The binder covers a long, mostly helical face of the small subunit of bacterial exodeoxyribonuclease 7, where leucines, valines and phenylalanines lie among charged side chains. It is a 72-residue minibinder that meets this surface mainly through its second and third helices.

Target sequence: MMATKINFEASLQKLEEAVEQLESGDLTLDQALKVFSAGVKQADTCRQSLRKVELQVEQLLQQEDGMLQREPFDG

Starting binder sequence: DEEEDRAEEASLIGLSPSEKFIKRAAFLNRKLARVFRKMSKKLGDLDALREAIRKSDKILEKMYKVFDAAMN

All structures and outcomes here come from computational prediction, and none was measured. Each variant is made from, and compared with, the best design so far, called the template.

Does D57T make the binder stick better to the target? Yes, it improves predicted binding. In the binder's third helix, D57 forms a salt bridge with target R47, and threonine replaces this with a hydrogen bond to the same arginine. A neutral polar partner seems to be enough here, although the contacts do not show why it is preferred. D57T is carried forward into the template.

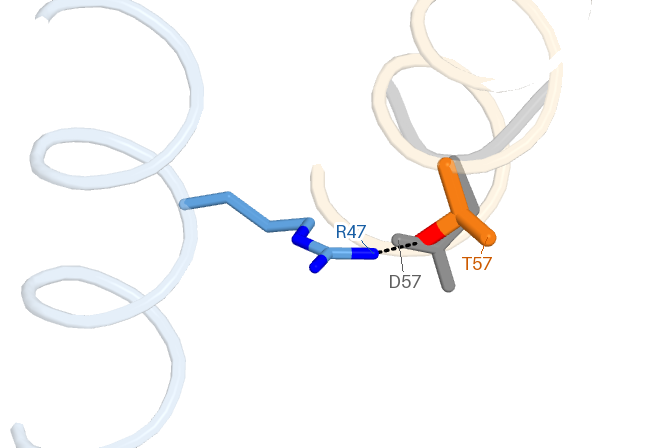
Binder substitution D57T beside target R47, with the old side chain in gray, the new one in orange and target residues in blue. Here and below, any dashes link polar atoms that lie close in one sampled model; a bond that most other predictions lack is treated as absent in the text.

Can the L32F+F67Y variant out-bind the template? No, it is predicted to fall far short. Binder L32 only grazes target L15 and A43, whereas phenylalanine presses against both and against C46. Tyrosine at binder position 67 keeps target F36 and S37 and adds L33. Meanwhile, binder N29 loses target L22, and the binder's own F36 loses target L15 and A43. The added bulk may displace useful neighbors, but neither substitution is tested alone.

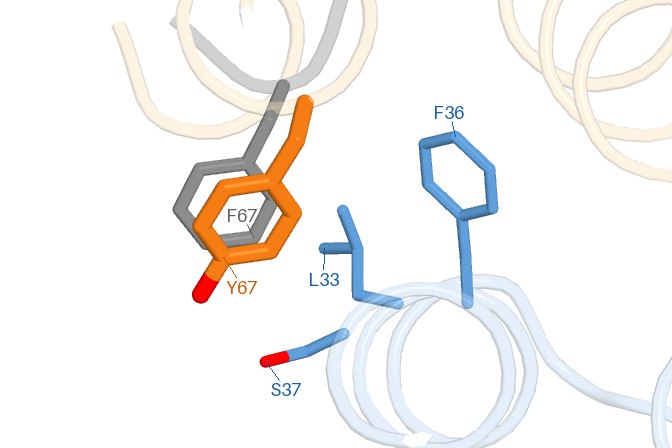
Binder substitution F67Y with target L33, F36 and S37.

Does S18N+L49A weaken or strengthen the binder's grip? It weakens the predicted grip. Binder position 18 rests on target L29 as either serine or asparagine. In the third helix, binder L49 lies against target L50, V53 and E54, while alanine scarcely reaches L50, and binder L60 also loses target A43 and D44. Lost hydrophobic packing is a plausible cause, though S18N may contribute.

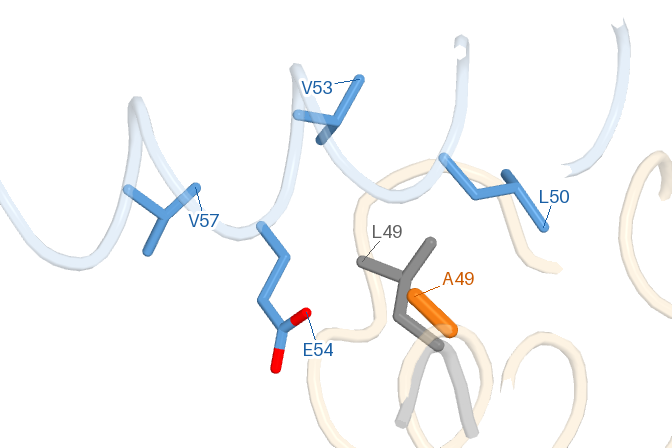
Binder substitution L49A with target L50, V53, E54 and V57.

Does M63S+V66A undermine what the template already does well? No, it builds on it, with better predicted binding. Both third-helix side chains shrink: serine keeps target F36 but gives up V40, and alanine has no lasting contact with the target. In the second helix, binder L28, N29 and L32 gain contacts with target F36, G39 and A43, respectively. Less bulk on one helix may let the other settle closer. Both substitutions enter the template.

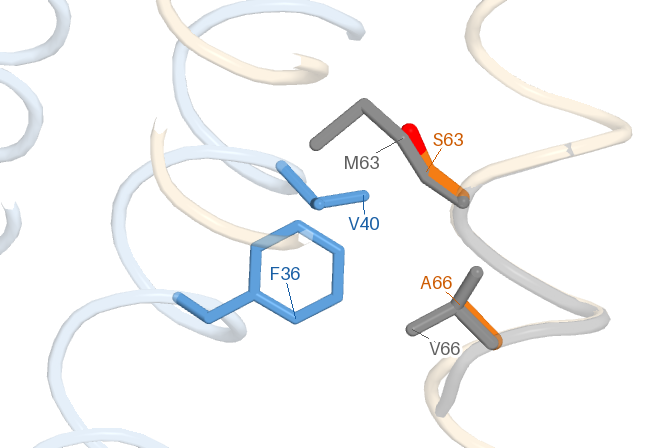
Binder substitutions M63S+V66A with target F36 and V40.

Is the G44P+L60V version a better binder than the template? No, it is predicted to be a poorer one. Binder loop position 44 just brushes target V57 with either residue. Binder L60 sits against target D44 and R47, but the shorter valine only skims V40 and R47. Although binder S40 gains target F8, the reduced reach of valine, the stiffness of proline or both may cost more than that returns.

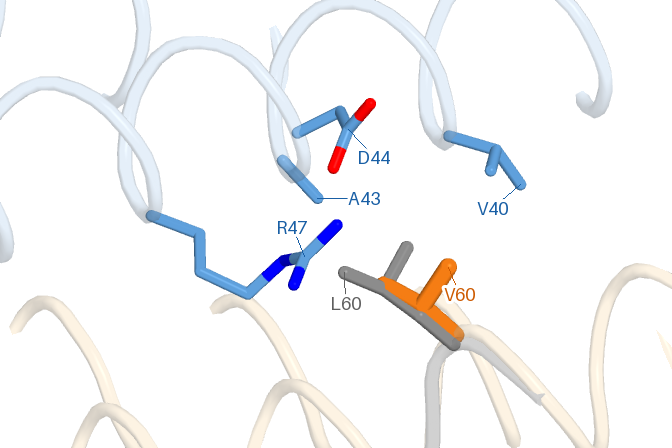
Binder substitution L60V with target V40, A43, D44 and R47.

Would S18W+F36V help the binder stick to the target? No, it makes predicted binding far worse, and the binder can no longer be placed reliably. In the template, binder S18 lightly touches target L29, while binder F36, on the second helix, nestles among target F8, L12, A43, C46, R47 and L50. Valine would probably leave much of that pocket empty, though the bulky tryptophan could also do harm.

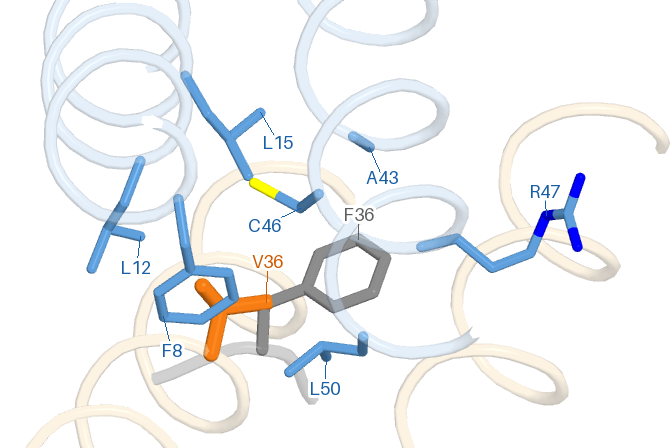
Binder substitution F36V with target F8, L12, L15, A43, C46, R47 and L50.

Can A25F+S63M bind more tightly than the template? No, it falls short in the prediction. Phenylalanine at binder position 25 keeps target L22 and F36 and adds A32 and L33, while methionine regains target V40. However, binder F21 loses target L29, A32 and L33. The new ring appears to compete for surface that F21 already covers, but its effect cannot be separated from that of the returning methionine.

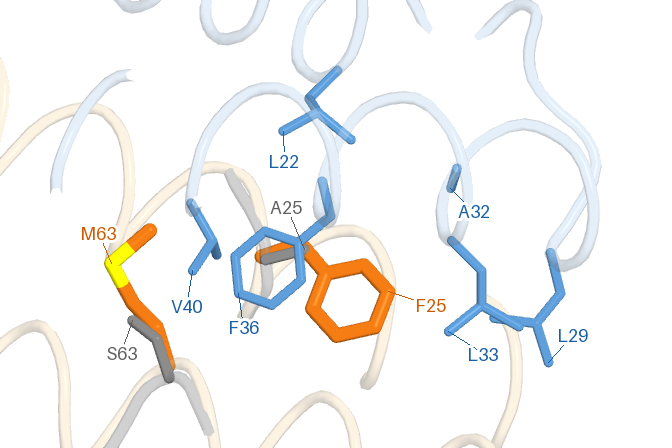
Binder substitutions A25F+S63M with target L22, L29, A32, L33, F36 and V40.

Does L46P loosen or tighten the hold on the target? Neither, the computed hold is essentially unchanged. Binder L46, near the start of the third helix, leans on target V57 and E58, and proline keeps no consistent contact. This edge of the interface seems to contribute little, and proline is generally easier to accommodate in a helix's first turn than in its middle. The template retains leucine.

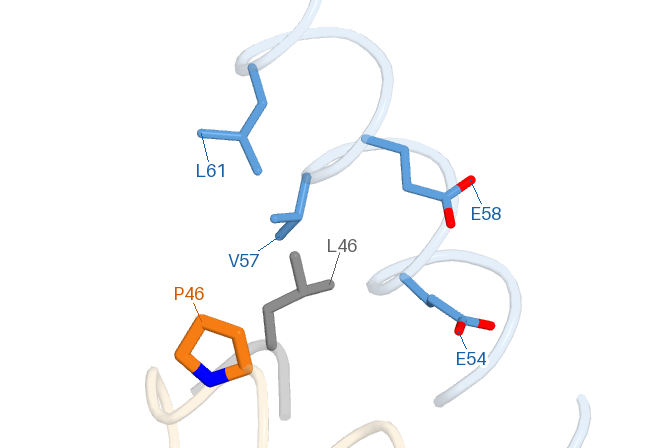
Binder substitution L46P with target E54, V57, E58 and L61.

Does A66V+F67R undercut the template's strengths? No, it adds to them, improving predicted binding. Valine restores the contact between binder position 66 and target F36. At binder position 67, phenylalanine lies against target L33 and F36, and arginine against F36 and S37. Its long hydrocarbon stem may cover the target's ring while its charged tip stays in water. Either substitution could be responsible, and both join the template.

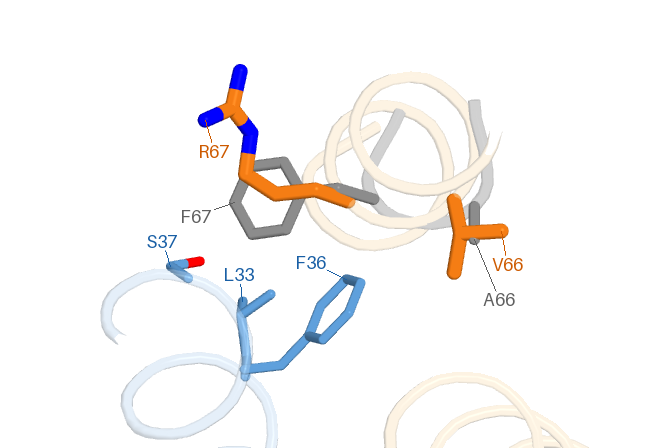
Binder substitutions A66V+F67R with target L33, F36 and S37.

Is the A52M version a better binder than the template? No, it is expected to be much poorer. Binder A52, in the third helix, makes only glancing contact with target L50, and methionine finds no steady partner on the target. Elsewhere, binder L49 gains target E54 and binder L43 loses target K5. These small shifts do not explain so large a decline.

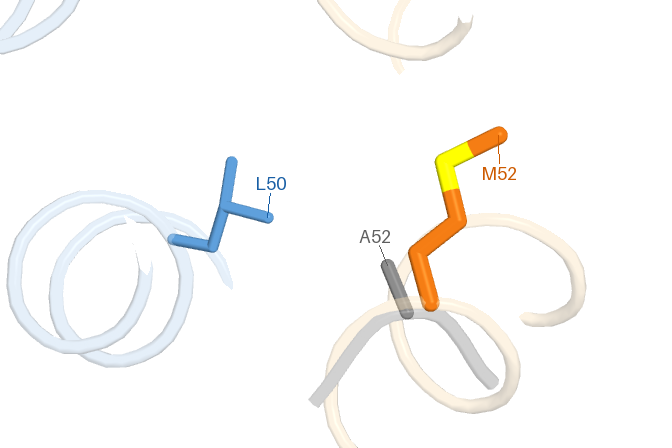
Binder substitution A52M with target L50.

Does R37K+Y64K make the binder cling better? No, predicted binding stays roughly where it was. Binder R37 forms salt bridges with target E9 and E16 and touches L12, whereas lysine keeps only the E16 bridge. At binder position 64, lysine still meets target V40 and turns a hydrogen bond with D44 into a salt bridge, but brings its positive charge near target R47. Gains and losses may cancel, and neither substitution is kept.

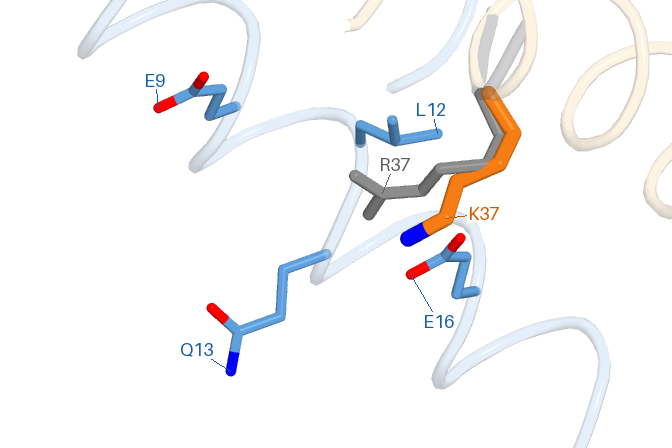
Binder substitution R37K with target E9, L12, Q13 and E16.

Can the L49V variant out-bind the template? No, the prediction is a tie. Binder L49 contacts target L50 and V53, while valine contacts L50 and E54. Unlike the alanine tried earlier, valine stays packed against target L50, which suggests that a branched hydrophobic side chain of either length is sufficient. Leucine remains in the template.

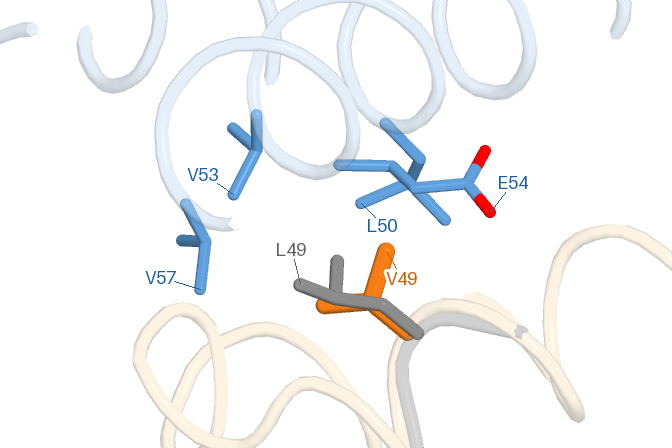
Binder substitution L49V with target L50, V53, E54 and V57.

Does L43M+I53R weaken or strengthen the grip? Neither, the modelled grip is about the same. In the binder's loop, methionine extends the reach of position 43 from target K5 to F8, L50 and V53 as well. Binder I53 rests on target L50, R51 and E54; arginine gives up L50 and forms a salt bridge with E54, but lies close to the like-charged R51. These effects may offset one another, and the template is unchanged.

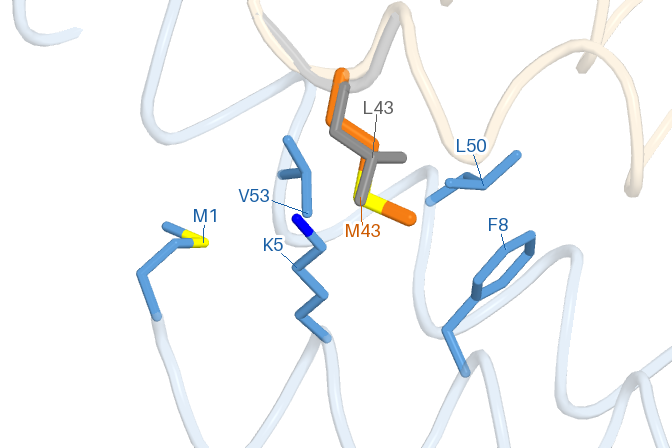
Binder substitution L43M with target M1, K5, F8, L50 and V53.

Does N29Q undermine what the template does well? Yes, it severely undermines predicted binding. Binder N29, in the second helix, fits among target L15, L22, F36 and G39. Glutamine carries the same amide on a chain one carbon longer, yet the variant yields no trustworthy bound structure. The site probably has little room for the extra length, though there are no dependable new contacts to confirm this.

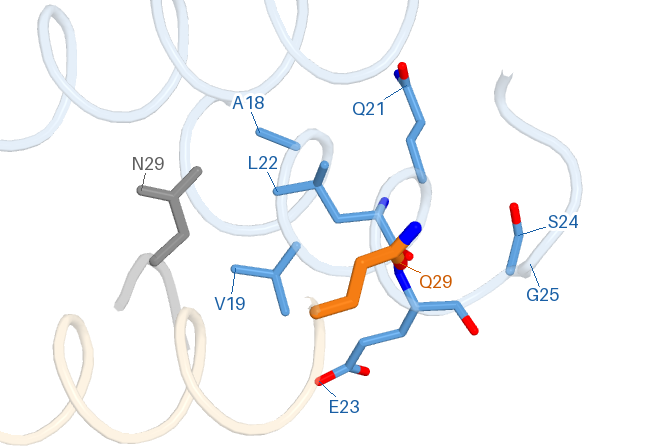
Binder substitution N29Q, laid onto the template's pose, with target A18, V19, Q21, L22, E23, S24 and G25.

Is the F36Y version of the binder better than the template? No, it is a far poorer binder by prediction, with no reliable position on the target. Tyrosine adds only a hydroxyl to the ring that sits among target F8, L12, A43, C46, R47 and L50. Because this substitution comes alone, it shows the position's sensitivity directly. The largely nonpolar pocket likely lacks either space or a hydrogen-bonding partner for that hydroxyl.

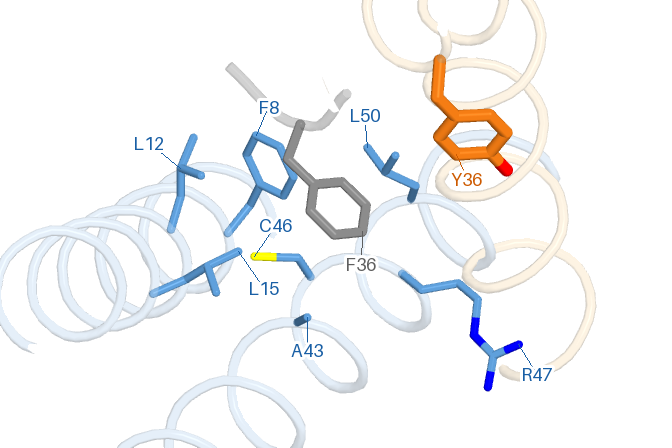
Binder substitution F36Y, laid onto the template's pose, with target F8, L12, L15, A43, C46, R47 and L50.

Does F36V+R67Y make the binder stick better? No, computed binding is much worse, and the complex is too uncertain for its contacts to be read. The variant removes the binder's F36 ring from its pocket and replaces the arginine lying against target F36 and S37. Valine at binder position 36 is a natural suspect, but tyrosine at 67 also appears in an earlier, far worse variant, so the blame cannot be divided.

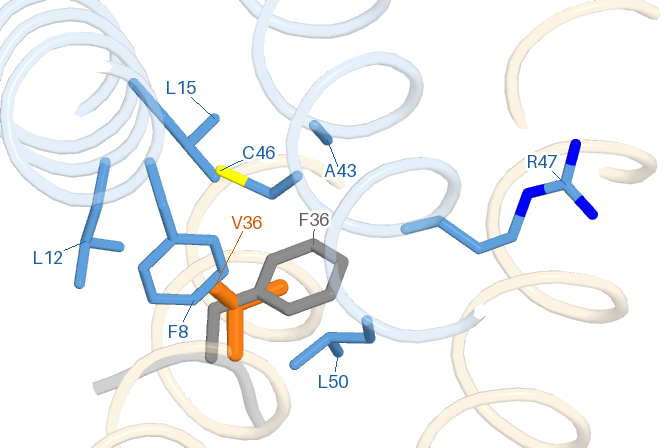
Binder substitution F36V beside target F8, L12, L15, A43, C46, R47 and L50.

Can I53A+S63D beat the template at binding? No, it is predicted to fall far behind, with no dependable bound arrangement. Alanine would strip away most of the side chain with which binder I53 meets target L50, R51 and E54. Aspartate would put a negative charge where binder S63 touches the nonpolar target residues F36 and V40. Lost packing, the cost of burying a charge or both could account for the result.

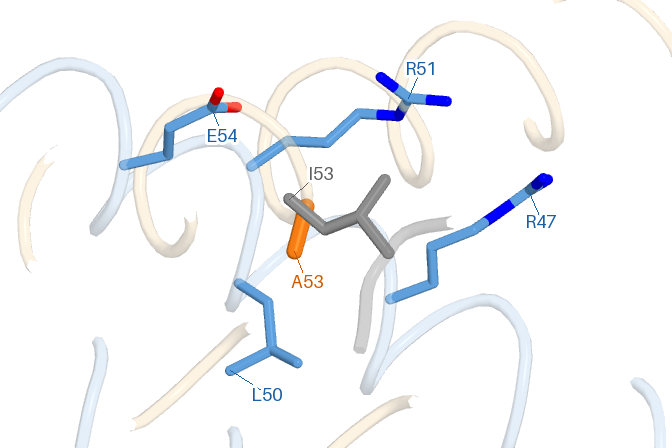
Binder substitution I53A, laid onto the template's pose, with target R47, L50, R51 and E54.

Does F36P+I53F loosen or tighten the binder's hold? It greatly loosens the predicted hold, leaving the binder's placement unresolved. Proline takes the aromatic ring out of the pocket around target F8 and L50, and may also distort the binder's second helix. Phenylalanine at binder position 53 might crowd target L50 and R51, but its separate effect is unknown.

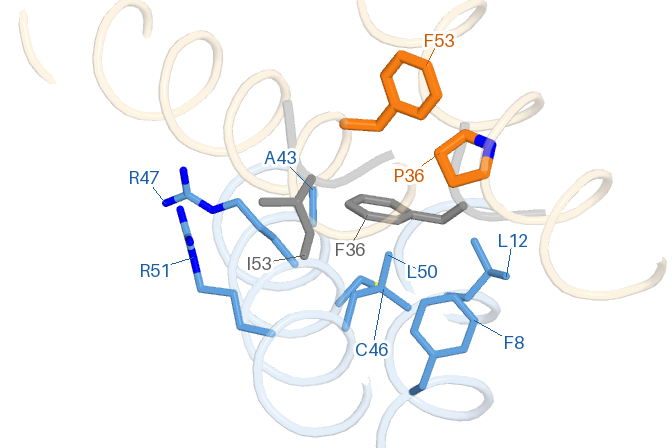
Binder substitutions F36P+I53F, laid onto the template's pose, with target F8, L12, A43, C46, R47, L50 and R51.

Does L43F undercut what the template already achieves? No, it keeps pace in predicted binding. Like methionine before it, phenylalanine in this binder loop retains target K5 and adds F8, L50 and V53, while binder L46 loses target E58. Extra contact from the loop apparently brings little net benefit, and the substitution is not adopted.

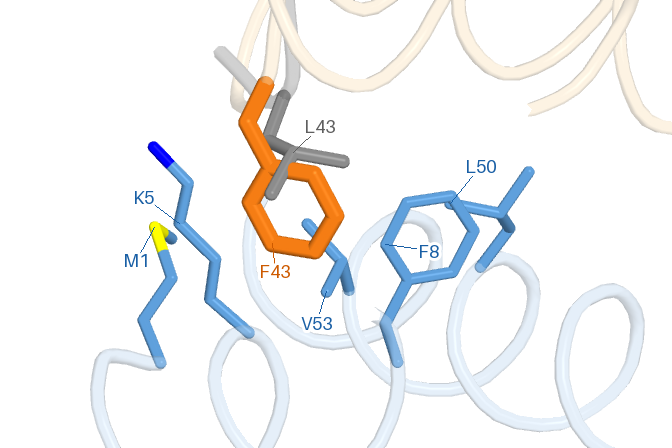
Binder substitution L43F with target M1, K5, F8, L50 and V53.

The best design overall is the template produced by A66V+F67R. Since position 66 has returned to valine, it differs from the start by D57T+M63S+F67R. It is predicted to bind far better than the starting design, and its interface is modelled with confidence.

Final binder sequence: DEEEDRAEEASLIGLSPSEKFIKRAAFLNRKLARVFRKMSKKLGDLDALREAIRKSTKILEKSYKVRDAAMN

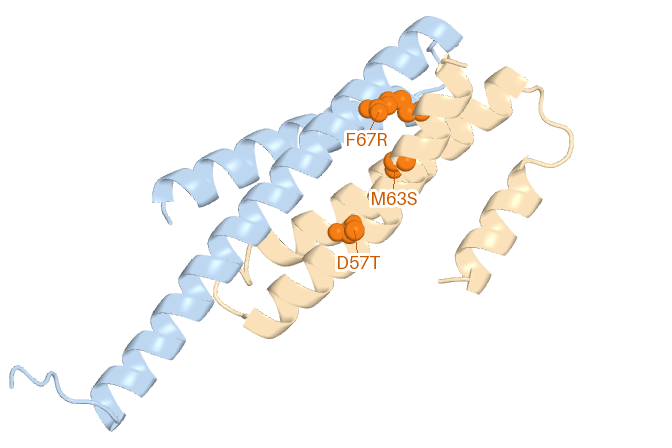
The whole final complex, with the target in pale blue, the binder in pale orange and the side chains changed by D57T+M63S+F67R as orange spheres.

Against this target, the predictions favor a closely fitted second helix, with phenylalanine at binder position 36 in the pocket around target F8, L12 and L50, and a compact asparagine at binder position 29. Binder F21 covers target L29, A32 and L33, while binder R30, R37 and R50 pair with target glutamates, though none of these is tested alone. On the third helix, the favored design has a neutral threonine at 57 to hydrogen-bond with target R47 and hydrophobic side chains at 49, 53 and 60, with valine an adequate alternative at 49. Around target F36, it combines the binder's small S63, nonpolar V66 and long R67, each supported only by paired substitutions.

The predictions argue most clearly against the binder substitutions N29Q, F36Y and A52M, each very costly alone. Paired variants also counsel against removing the ring at binder position 36, adding rings at 25 or 32, cutting 49 or 53 to alanine, and placing aspartate at 63 or tyrosine at 67. Binder positions 43 and 46 tolerate the changes tried but gain nothing from them: the predictions reward a good fit at the center more than added contact at the edge.